Student: What is the target here, and where would a nanobody sit on it? The target sequence is: MRDRDSNEDAEALALRALVWTLVEPDRAMRLLSVTGLEPHDLRARASDPTVLSAALGFLENHEPDLIACAESLGVKPEALVRAHAKLDQGEFEA
The starting nanobody is: QVQLVESGGGLVQPGRSLRLSCAASGYTISGYLMAWYRQAPGKQRELVASIVDEGLIYYADSVKGRFTISRDNGKNTVYLQMNSLKPEDTAVYYCNVILDDYWGQGTQVTVSS

A model of the two together, with the target as the first chain:
């Protein structure tokens, strides 16, 4: 059922979504433009929850990319939305 | 000045293994999104695998289950273990930080009978 994938792996799913976003140059530039992040932030702080959350928020605000990303990663779009919410709040489920 | 030096390539038969190394100098790789790319003749460079921490890893579909990316922060090095090599894996392999414009010489991997 779940929930290992959807719950404890929010950072891993977010990283996969971030990399998916970055391999397409036009999408990567839109991410930078929308989030105000710089290329260095994506290179050096990719494990930072604030960077990962920003990438998911970007996708969440552009539904065609959200859907395409979810399909590419083999997850439902709702899994990306849940991962975003967890990273944005700092999860204390342990 | 960031410098990344790739090594470990070679000529091997299909089904064999190689381990590529990427030694970094000029900065510590901890916290950086490090990646392996490859470029076959006449093709565009493609992302193969990336890693930021031990548990945050991405693989291209074409290499999942066969390639393993890892890092050793103590040696400031990223590795790519390539198992079950196929002729289609023939390429120059590059290590880089994601979105970086500078590319080293890479290391040639040739898989041929």
């Amino acid at each position: 059922m779940r929930d290992r994938d959807s719950n404890e792996d929010a950072e891993a799913l977010a990283l996969r979504a971030l990399v998916w976003t970055l391999v397409e140059p036009d999408r990567a530039m839109r991410l930078l433009s929308v989030t105000g992040l710089e290329p260095h932030d994506l290179r050096a702080r990719a494990s930072d929850p604030t960077v990962l959350s920003a990438a998911l928020g970007f996708l969440e605000n552009h539904e065609p990319d959200l859907i395409a990303c979810a399909e590419s990663l083999g997850v439902k779009p709702e899994a990306l939305v849940r991962a975003h919410a967890k990273l944005d709040q700092g999860e204390f489920e342990a | 000045q960031v410098q990344l030096v790739e090594s470990g390539g070679g000529l091997v038969q299909p089904g064999r293994s190689l381990r590529l190394s990427c030694a970094a100098s000029g900065y510590t790789i901890s916290g950086y999104l490090m990646a392996w790319y490859r470029q076959a003749p006449g093709k565009q460079r493609e992302l193969v695998a990336s890693i930021v921490d031990e548990g945050l890893i991405y693989y291209a579909d074409s290499v999942k289950g066969r390639f393993t990316i890892s890092r050793d922060n103590g040696k400031n090095t990223v590795y790519l273990q390539m198992n079950s090599l196929k002729p289609e894996d023939t390429a120059v392999y590059y290590c880089n930080v994601i979105l970086d414009d500078y590319w080293g010489q890479g290391t040639q991997v040739t898989v041929s009978s």

Tutor: It is a DUF3572 domain-containing protein from Pseudomonadota, perhaps only one domain of it. The site is mostly helical. Leu15, Val19, Trp20, Leu22, Val23 and Leu42 make it greasy, Glu11, Arg16 and Arg43 add charge, and Ala46 and Ser47 sit in a loop. Both chains are numbered sequentially, so the nanobody numbers follow no antibody scheme. Every structure and binding outcome we discuss comes from a structure prediction model, not from an experiment.

Student: The first mutant carries two mutations, Leu56Met in CDR2 and Leu99Met in CDR3. True or false: together they strengthen binding to the target.

Tutor: True; binding is predicted to improve greatly. The starting design has no reliable predicted placement, so there are no old contacts to compare. In the mutant, Met56 rests against the target's Glu11, Leu15 and Ser47. Met99 meets Leu22 and Leu42, and its backbone hydrogen-bonds to Arg43. Methionine is long, flexible and greasy, which probably suits this surface, but the pair can't be split into separate credits. Both mutations stay in the current lead.

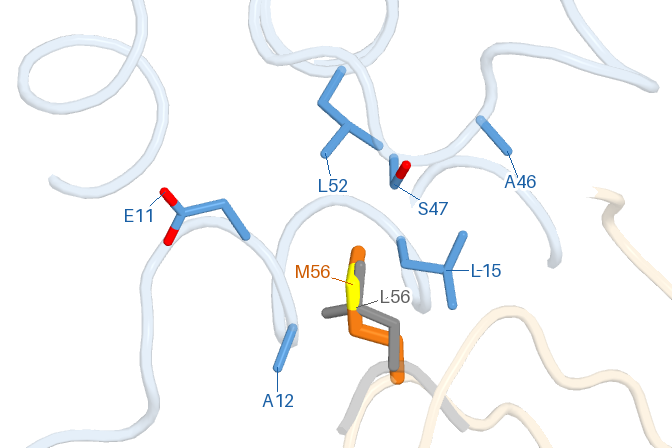
Close-up of Leu56Met, with the old side chain gray, the new one orange, and target residues Glu11, Leu15, Ser47 and their neighbors blue. Only one of the repeated predictions is pictured each time, with dashes for its possible hydrogen bonds; the text follows the consensus of the predictions, so the two can differ.

Student: Now Gly31Glu, in CDR1. Would it strengthen how the binder grips the target?

Tutor: No, the grip is predicted to weaken greatly. Gly31 only grazes the target's Arg43 and Ala44, and with Glu31 the model no longer settles on a trustworthy pose. Glycine has no side chain, so the likely problem is added bulk in a tight spot. The current lead keeps Gly31.

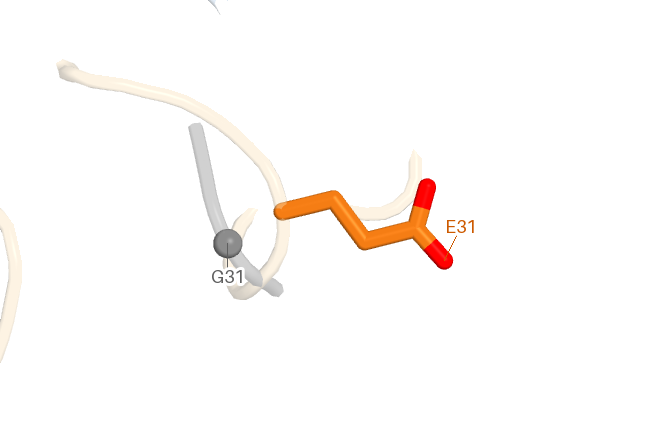
Close-up of Gly31Glu, laid onto the earlier design's pose, with no target residue close enough to be drawn.

Student: Is Met56Gln, in CDR2, expected to increase the affinity of the binder for the target?

Tutor: No; a large decrease is expected. Met56 lies against Glu11, Leu15 and Ser47 of the target, and the Gln56 mutant has no dependable pose. Glutamine is about as long as methionine but polar, so the loss probably reflects missing greasy contact. Met56 stays.

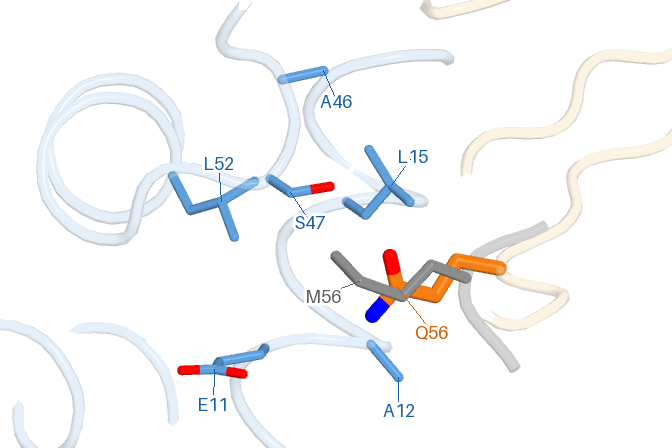
Close-up of Met56Gln beside target residues Glu11, Leu15, Ser47 and their neighbors.

Student: True or false: Leu33Asn, in CDR1, strengthens binding to the target.

Tutor: False; binding is predicted to get much weaker. Leu33 touches the target's Val19 and Ala46, while its backbone hydrogen-bonds with the backbone of Arg43. With Asn33, no pose can be trusted. A polar amide is probably a poor partner for Val19 and Ala46. The lead is unchanged.

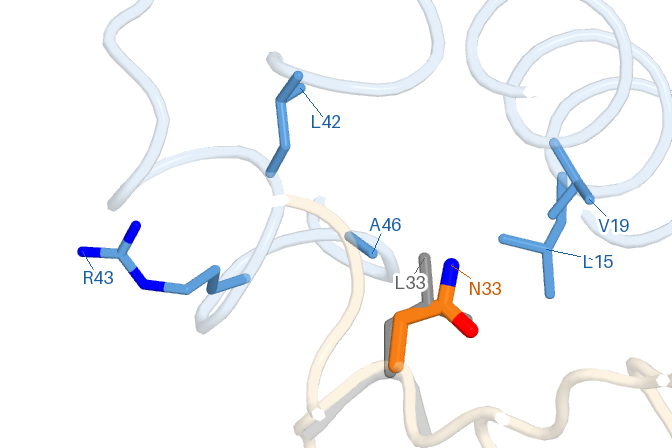
Close-up of Leu33Asn near target residues Val19, Arg43, Ala46 and their neighbors.

Student: Next is a double mutant, Val52Tyr in CDR2 with Ile98Val in CDR3. Would it strengthen the binder's grip?

Tutor: No, a much weaker grip is predicted. In the lead, Val52 meets Leu15 and Ile98 meets Arg43, both on the target; the mutant yields no reliable pose. Tyrosine is far bulkier than valine, and valine slightly smaller than isoleucine, so either could be at fault. Neither mutation is kept.

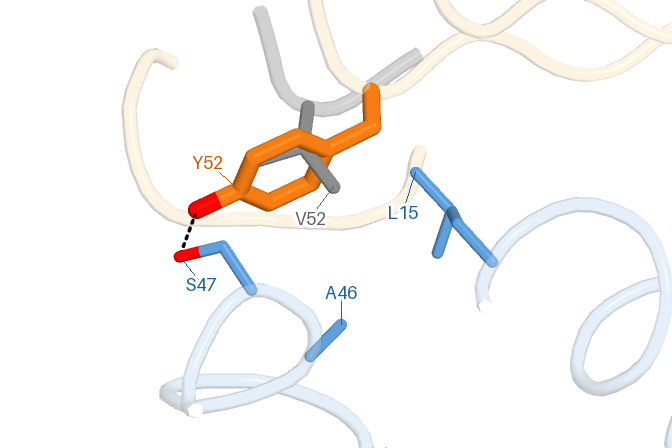
Close-up of Val52Tyr near target residues Leu15, Ala46 and Ser47.

Student: Another pair: Tyr58His in CDR2 and Asp100Gln in CDR3. Is an increase in affinity expected?

Tutor: No; a large decrease is expected. Tyr58 covers a broad patch of the target: Arg16, Val19, Trp20 and Val23. Asp100 merely brushes Arg43. The mutant has no convincing pose. Losing tyrosine's larger aromatic side chain looks the likelier cause, given how much it touches, but the pair doesn't prove it. Both original residues stay.

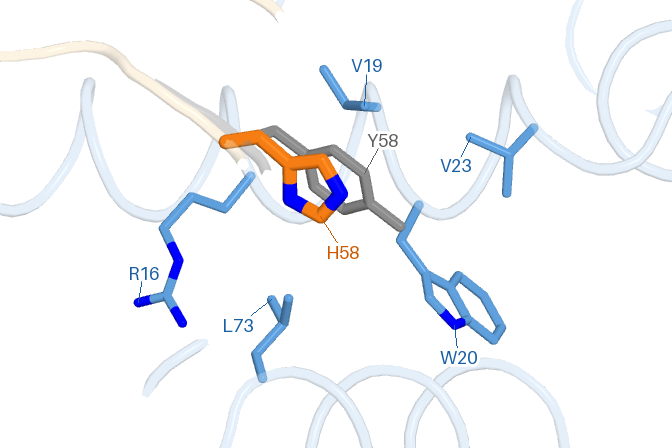
Close-up of Tyr58His among target residues Arg16, Val19, Trp20, Val23 and Leu73.

Student: True or false: Leu33Thr in CDR1 plus Ile57Val in CDR2 strengthens binding.

Tutor: False; binding is predicted to weaken greatly. Leu33 has the contacts with Val19 and Ala46 described earlier, plus the backbone bond with Arg43, whereas Ile57 only skims the target's Leu15 and Arg16. No confident placement survives. Threonine is smaller and more polar than leucine, which may matter most, though the two mutations aren't separated. The lead stands.

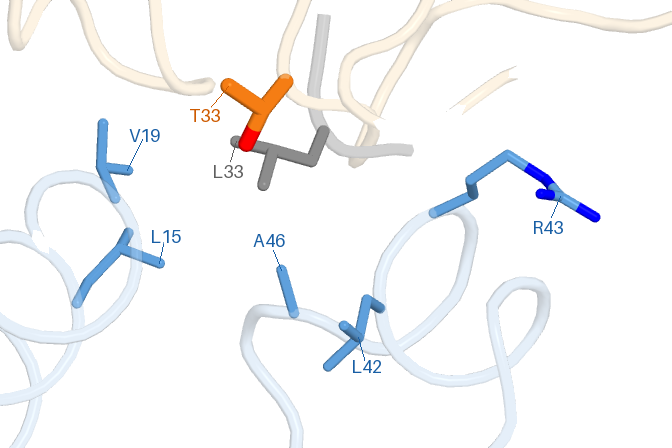
Close-up of Leu33Thr near target residues Val19, Arg43, Ala46 and their neighbors.

Student: What about Tyr32Leu, in CDR1? Would it strengthen the grip on the target?

Tutor: Yes, it is predicted to strengthen binding, by a clear margin. Tyr32 lies against the target's Arg43 and Ala44, while Leu32 keeps only Ala44. A smaller greasy side chain may fit better beside alanine, but fewer contacts don't explain a gain. Leu32 joins Met56 and Met99 in the current lead.

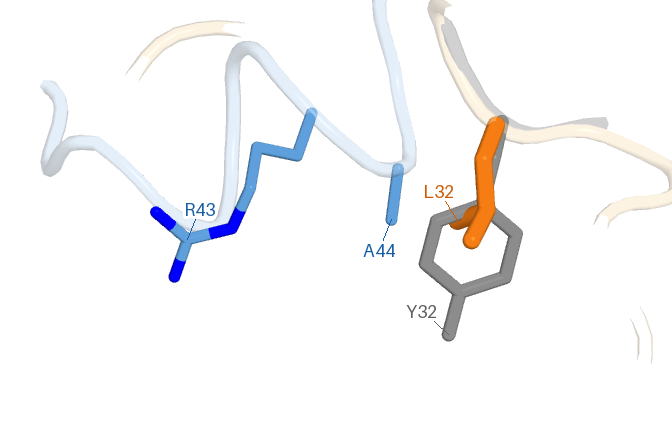
Close-up of Tyr32Leu beside target residues Arg43 and Ala44.

Student: Back to position 56 in CDR2, with Met56Tyr. Is it expected to increase affinity?

Tutor: No; a large decrease is expected. Met56 still touches Glu11, Leu15 and Ser47 on the target, and Tyr56 leaves the model without a firm pose. Tyrosine is bulkier and more rigid than methionine, so it probably fits poorly here. Met56 remains.

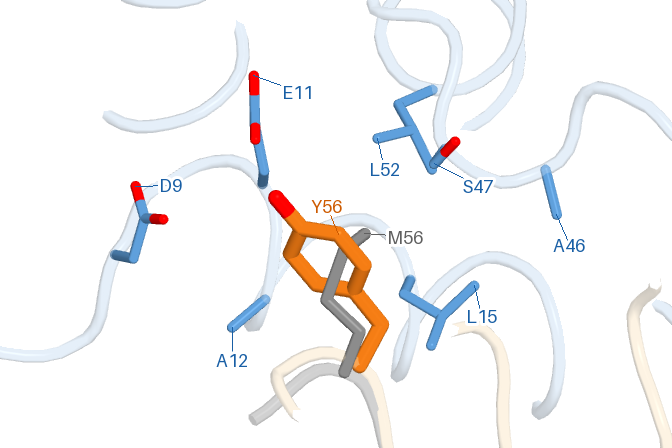
Close-up of Met56Tyr, laid onto the earlier design's pose, with target residues Glu11, Leu15, Ser47 and their neighbors.

Student: True or false: putting both leucines back, Met56Leu in CDR2 and Met99Leu in CDR3, strengthens binding to the target.

Tutor: False; much weaker binding is predicted. Yet this mutant does have a pose. Leu56 keeps Glu11, Leu15 and Ser47 and adds Ala12. Leu99 keeps Pro39, Leu42 and the backbone bond to Arg43, but loses Leu22. Elsewhere, Leu33 no longer meets Val19, and Lys64 loses its side-chain hydrogen bond to the backbone of Ser72. Those losses seem small for so large a drop. Both methionines stay, still judged only as a pair.

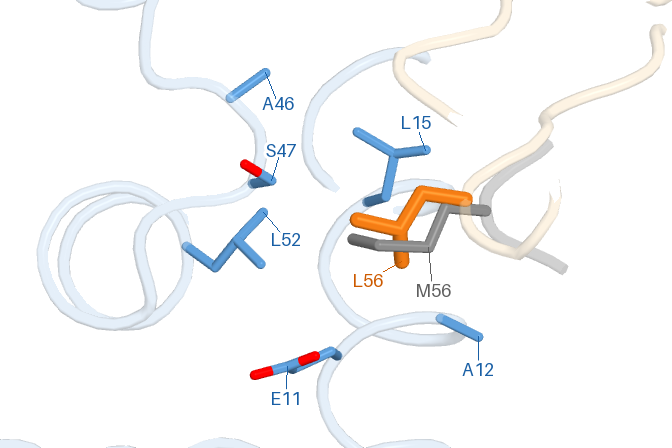
Close-up of Met56Leu near target residues Glu11, Ala12, Leu15, Ser47 and their neighbors.

Student: Would Leu33Tyr in CDR1, together with Ile98Leu in CDR3, strengthen the grip?

Tutor: No, the grip is predicted to weaken greatly. In the lead, Leu33 touches the target's Val19, Arg43 and Ala46, and Ile98 touches Leu42 and Arg43. The mutant has no credible pose. Tyrosine's extra bulk at 33 is a plausible cause, but the change of shape at 98 can't be excluded. Both mutations are dropped.

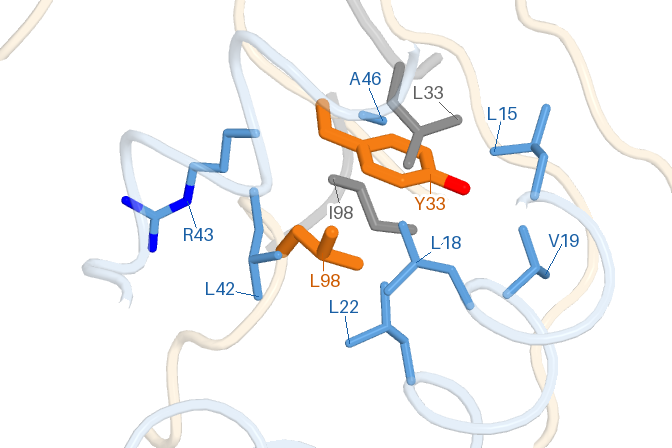
Close-up of Leu33Tyr and Ile98Leu near target residues Val19, Leu42, Arg43, Ala46 and their neighbors.

Student: Is Tyr58Phe, in CDR2, expected to increase affinity? It only removes a hydroxyl.

Tutor: No; a decrease is expected, plain but not as severe as many. Tyr58 meets Arg16, Val19, Trp20, Val23 and Leu73 on the target, and Phe58 keeps all of these except Val23. So the aromatic ring alone isn't enough, and the polar hydroxyl probably helps, although no hydrogen bond from it is seen. Tyr58 stays.

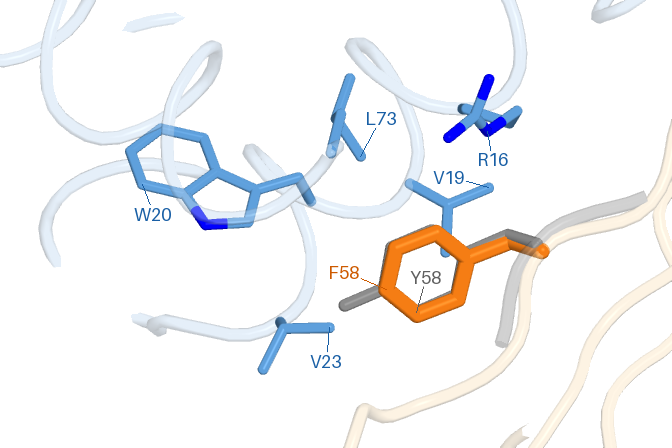
Close-up of Tyr58Phe among target residues Arg16, Val19, Trp20, Val23 and Leu73.

Student: True or false: Ile98Arg, in CDR3, strengthens binding.

Tutor: False; binding is predicted to become much weaker. Ile98 sits against the target's Leu42 and Arg43, and Arg98 leaves no pose worth trusting. A positive charge beside Arg43 probably repels it, and it gives Leu42 a poorer greasy partner. The lead keeps Ile98.

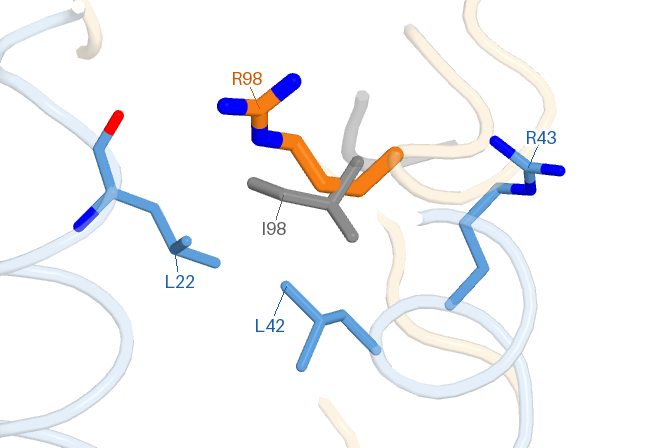
Close-up of Ile98Arg, laid onto the earlier design's pose, with target residues Leu22, Leu42 and Arg43.

Student: Would Gly31Leu, in CDR1, strengthen the grip? This time the new side chain is greasy.

Tutor: No, a much weaker grip is predicted. Gly31 just grazes Arg43 and Ala44 of the target, and the Leu31 mutant has no settled pose. Glutamate and leucine differ in charge and polarity but share bulk, so size is the simplest inference. Gly31 stays.

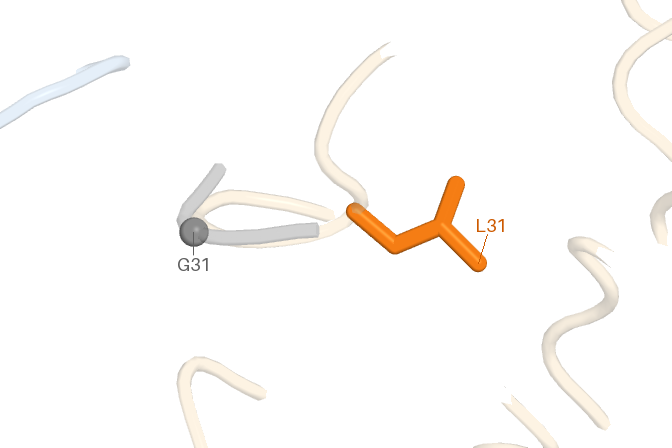
Close-up of Gly31Leu, laid onto the earlier design's pose, with no target residue close enough to be drawn.

Student: Is Val52Asn, in CDR2, expected to increase affinity?

Tutor: No; essentially no change is expected. Asn52 still touches the target's Leu15, as Val52 does, and its side chain gains a hydrogen bond to the backbone of Ala46. Against that, Leu33 loses Val19, Met56 loses Ser47, and Lys64 loses its bond to the Ser72 backbone. Gain and losses may cancel. The lead keeps Val52.

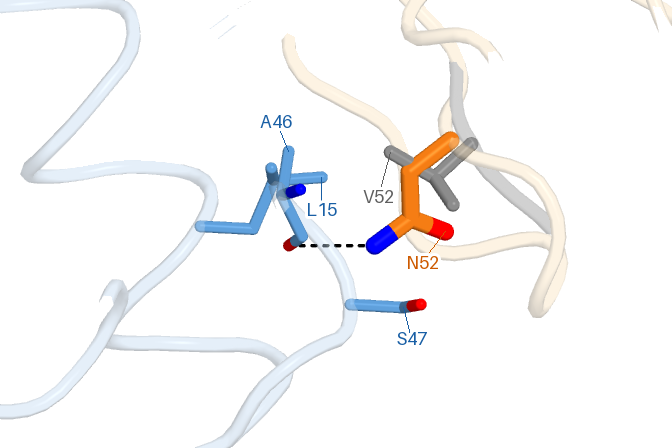
Close-up of Val52Asn near target residues Leu15, Ala46 and Ser47.

Student: True or false: Leu32Phe in CDR1 with Ile57Lys in CDR2 strengthens binding to the target.

Tutor: False; much weaker binding is predicted. Phe32 touches the target's Arg43 as well as Ala44, where Leu32 has Ala44 alone. Lys57, like Ile57, only skims Leu15 and Arg16. Lys64 also loses its bond to Ser72. A positive charge near Arg16 could hurt, but the contacts don't settle which mutation matters. Neither is carried forward.

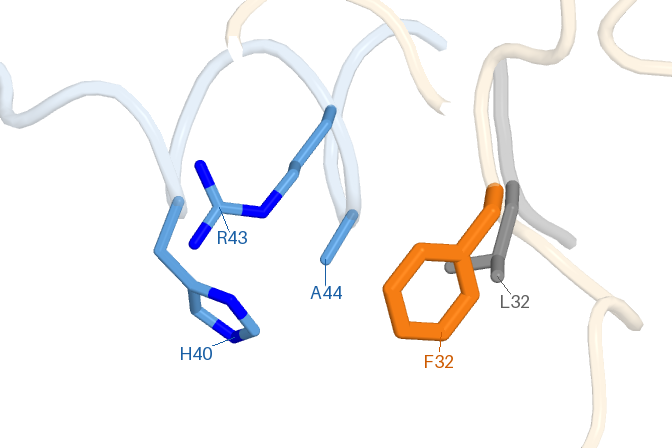
Close-up of Leu32Phe near target residues His40, Arg43 and Ala44.

Student: Would Gly55Lys, in CDR2, strengthen the grip?

Tutor: No, predicted binding stays roughly where it was. Gly55 barely reaches the target's Ala12, while Lys55 forms a salt bridge with Glu8, a natural pairing of opposite charges. However, Leu33 loses Val19 and Lys64 loses the Ser72 backbone, which may offset the gain. The lead keeps Gly55.

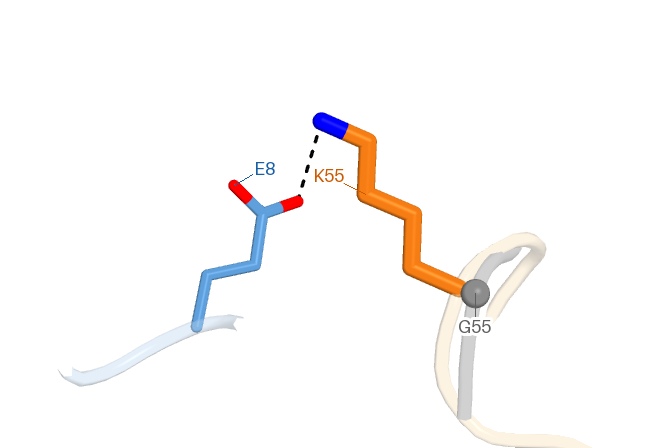
Close-up of Gly55Lys beside target residue Glu8.

Student: Is Ile98Thr, in CDR3, expected to increase affinity?

Tutor: No; a large decrease is expected. Ile98 touches Leu42 and Arg43 on the target, and Thr98 leaves no dependable pose. Threonine is smaller and more polar, so it probably offers Leu42 too little greasy surface. Ile98 remains.

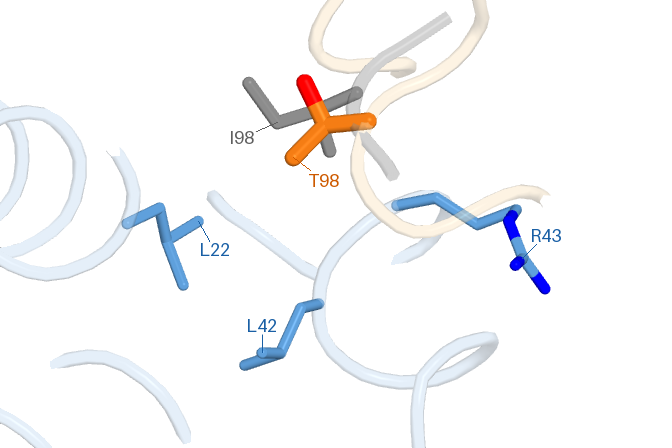
Close-up of Ile98Thr near target residues Leu22, Leu42 and Arg43.

Student: True or false: Asp53Lys, in CDR2, strengthens binding to the target.

Tutor: True; binding is predicted to improve clearly. Asp53 has no lasting contact with the target, and Lys53 only grazes Ser47, while Lys64 loses its bond to Ser72. The contacts therefore don't explain the gain. Lys53 enters the lead.

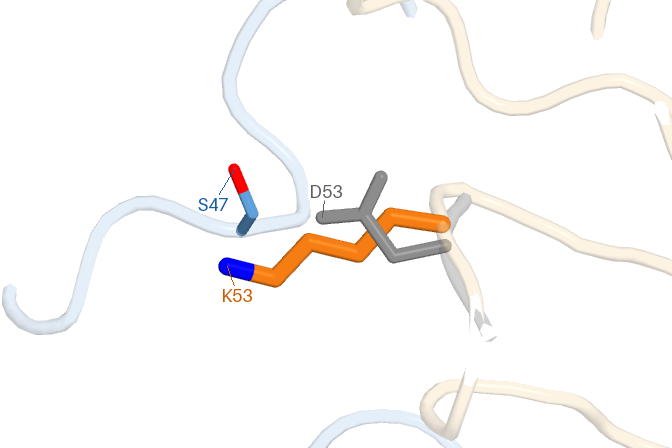
Close-up of Asp53Lys beside target residue Ser47.

Student: With every mutant covered, which design is best?

Tutor: The current lead, which carries Tyr32Leu, Asp53Lys, Leu56Met and Leu99Met. It is predicted to bind far better than the start, with a confident pose, though whether it truly binds is unknown. Its sequence is: QVQLVESGGGLVQPGRSLRLSCAASGYTISGLLMAWYRQAPGKQRELVASIVKEGMIYYADSVKGRFTISRDNGKNTVYLQMNSLKPEDTAVYYCNVIMDDYWGQGTQVTVSS

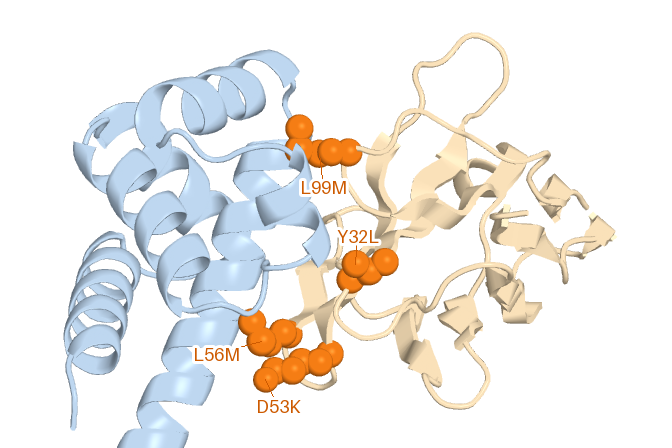
The whole final complex, with the target pale blue, the binder pale orange, and the side chains that differ from the start shown as orange spheres.

Student: So what does this target want from a binder?

Tutor: The predictions favor greasy side chains across its helical surface, with one tyrosine among them. Leu33 reaches Val19 and Ala46; asparagine fails there alone, and threonine and tyrosine fail in pairs. Ile98 lies by Arg43, where arginine and threonine each fail alone. Met56 serves Glu11, Leu15 and Ser47 better than glutamine or tyrosine. Met99 meets Pro39 and Leu42, but its advantage over leucine is only known jointly with Met56.

Tyr58 should keep both ring and hydroxyl over Arg16, Val19 and Trp20. At 32, leucine beside Ala44 is favored over tyrosine. Position 31 is best left as glycine, since both larger residues tried there fail. Positions 52 and 55 look more tolerant: asparagine and lysine, respectively, change little. Lysine at 53 is favored, for reasons the contacts don't show. Above all, avoid polar replacements at 33, 56 and 98, and don't assume that one new hydrogen bond or salt bridge will pay for contacts lost elsewhere.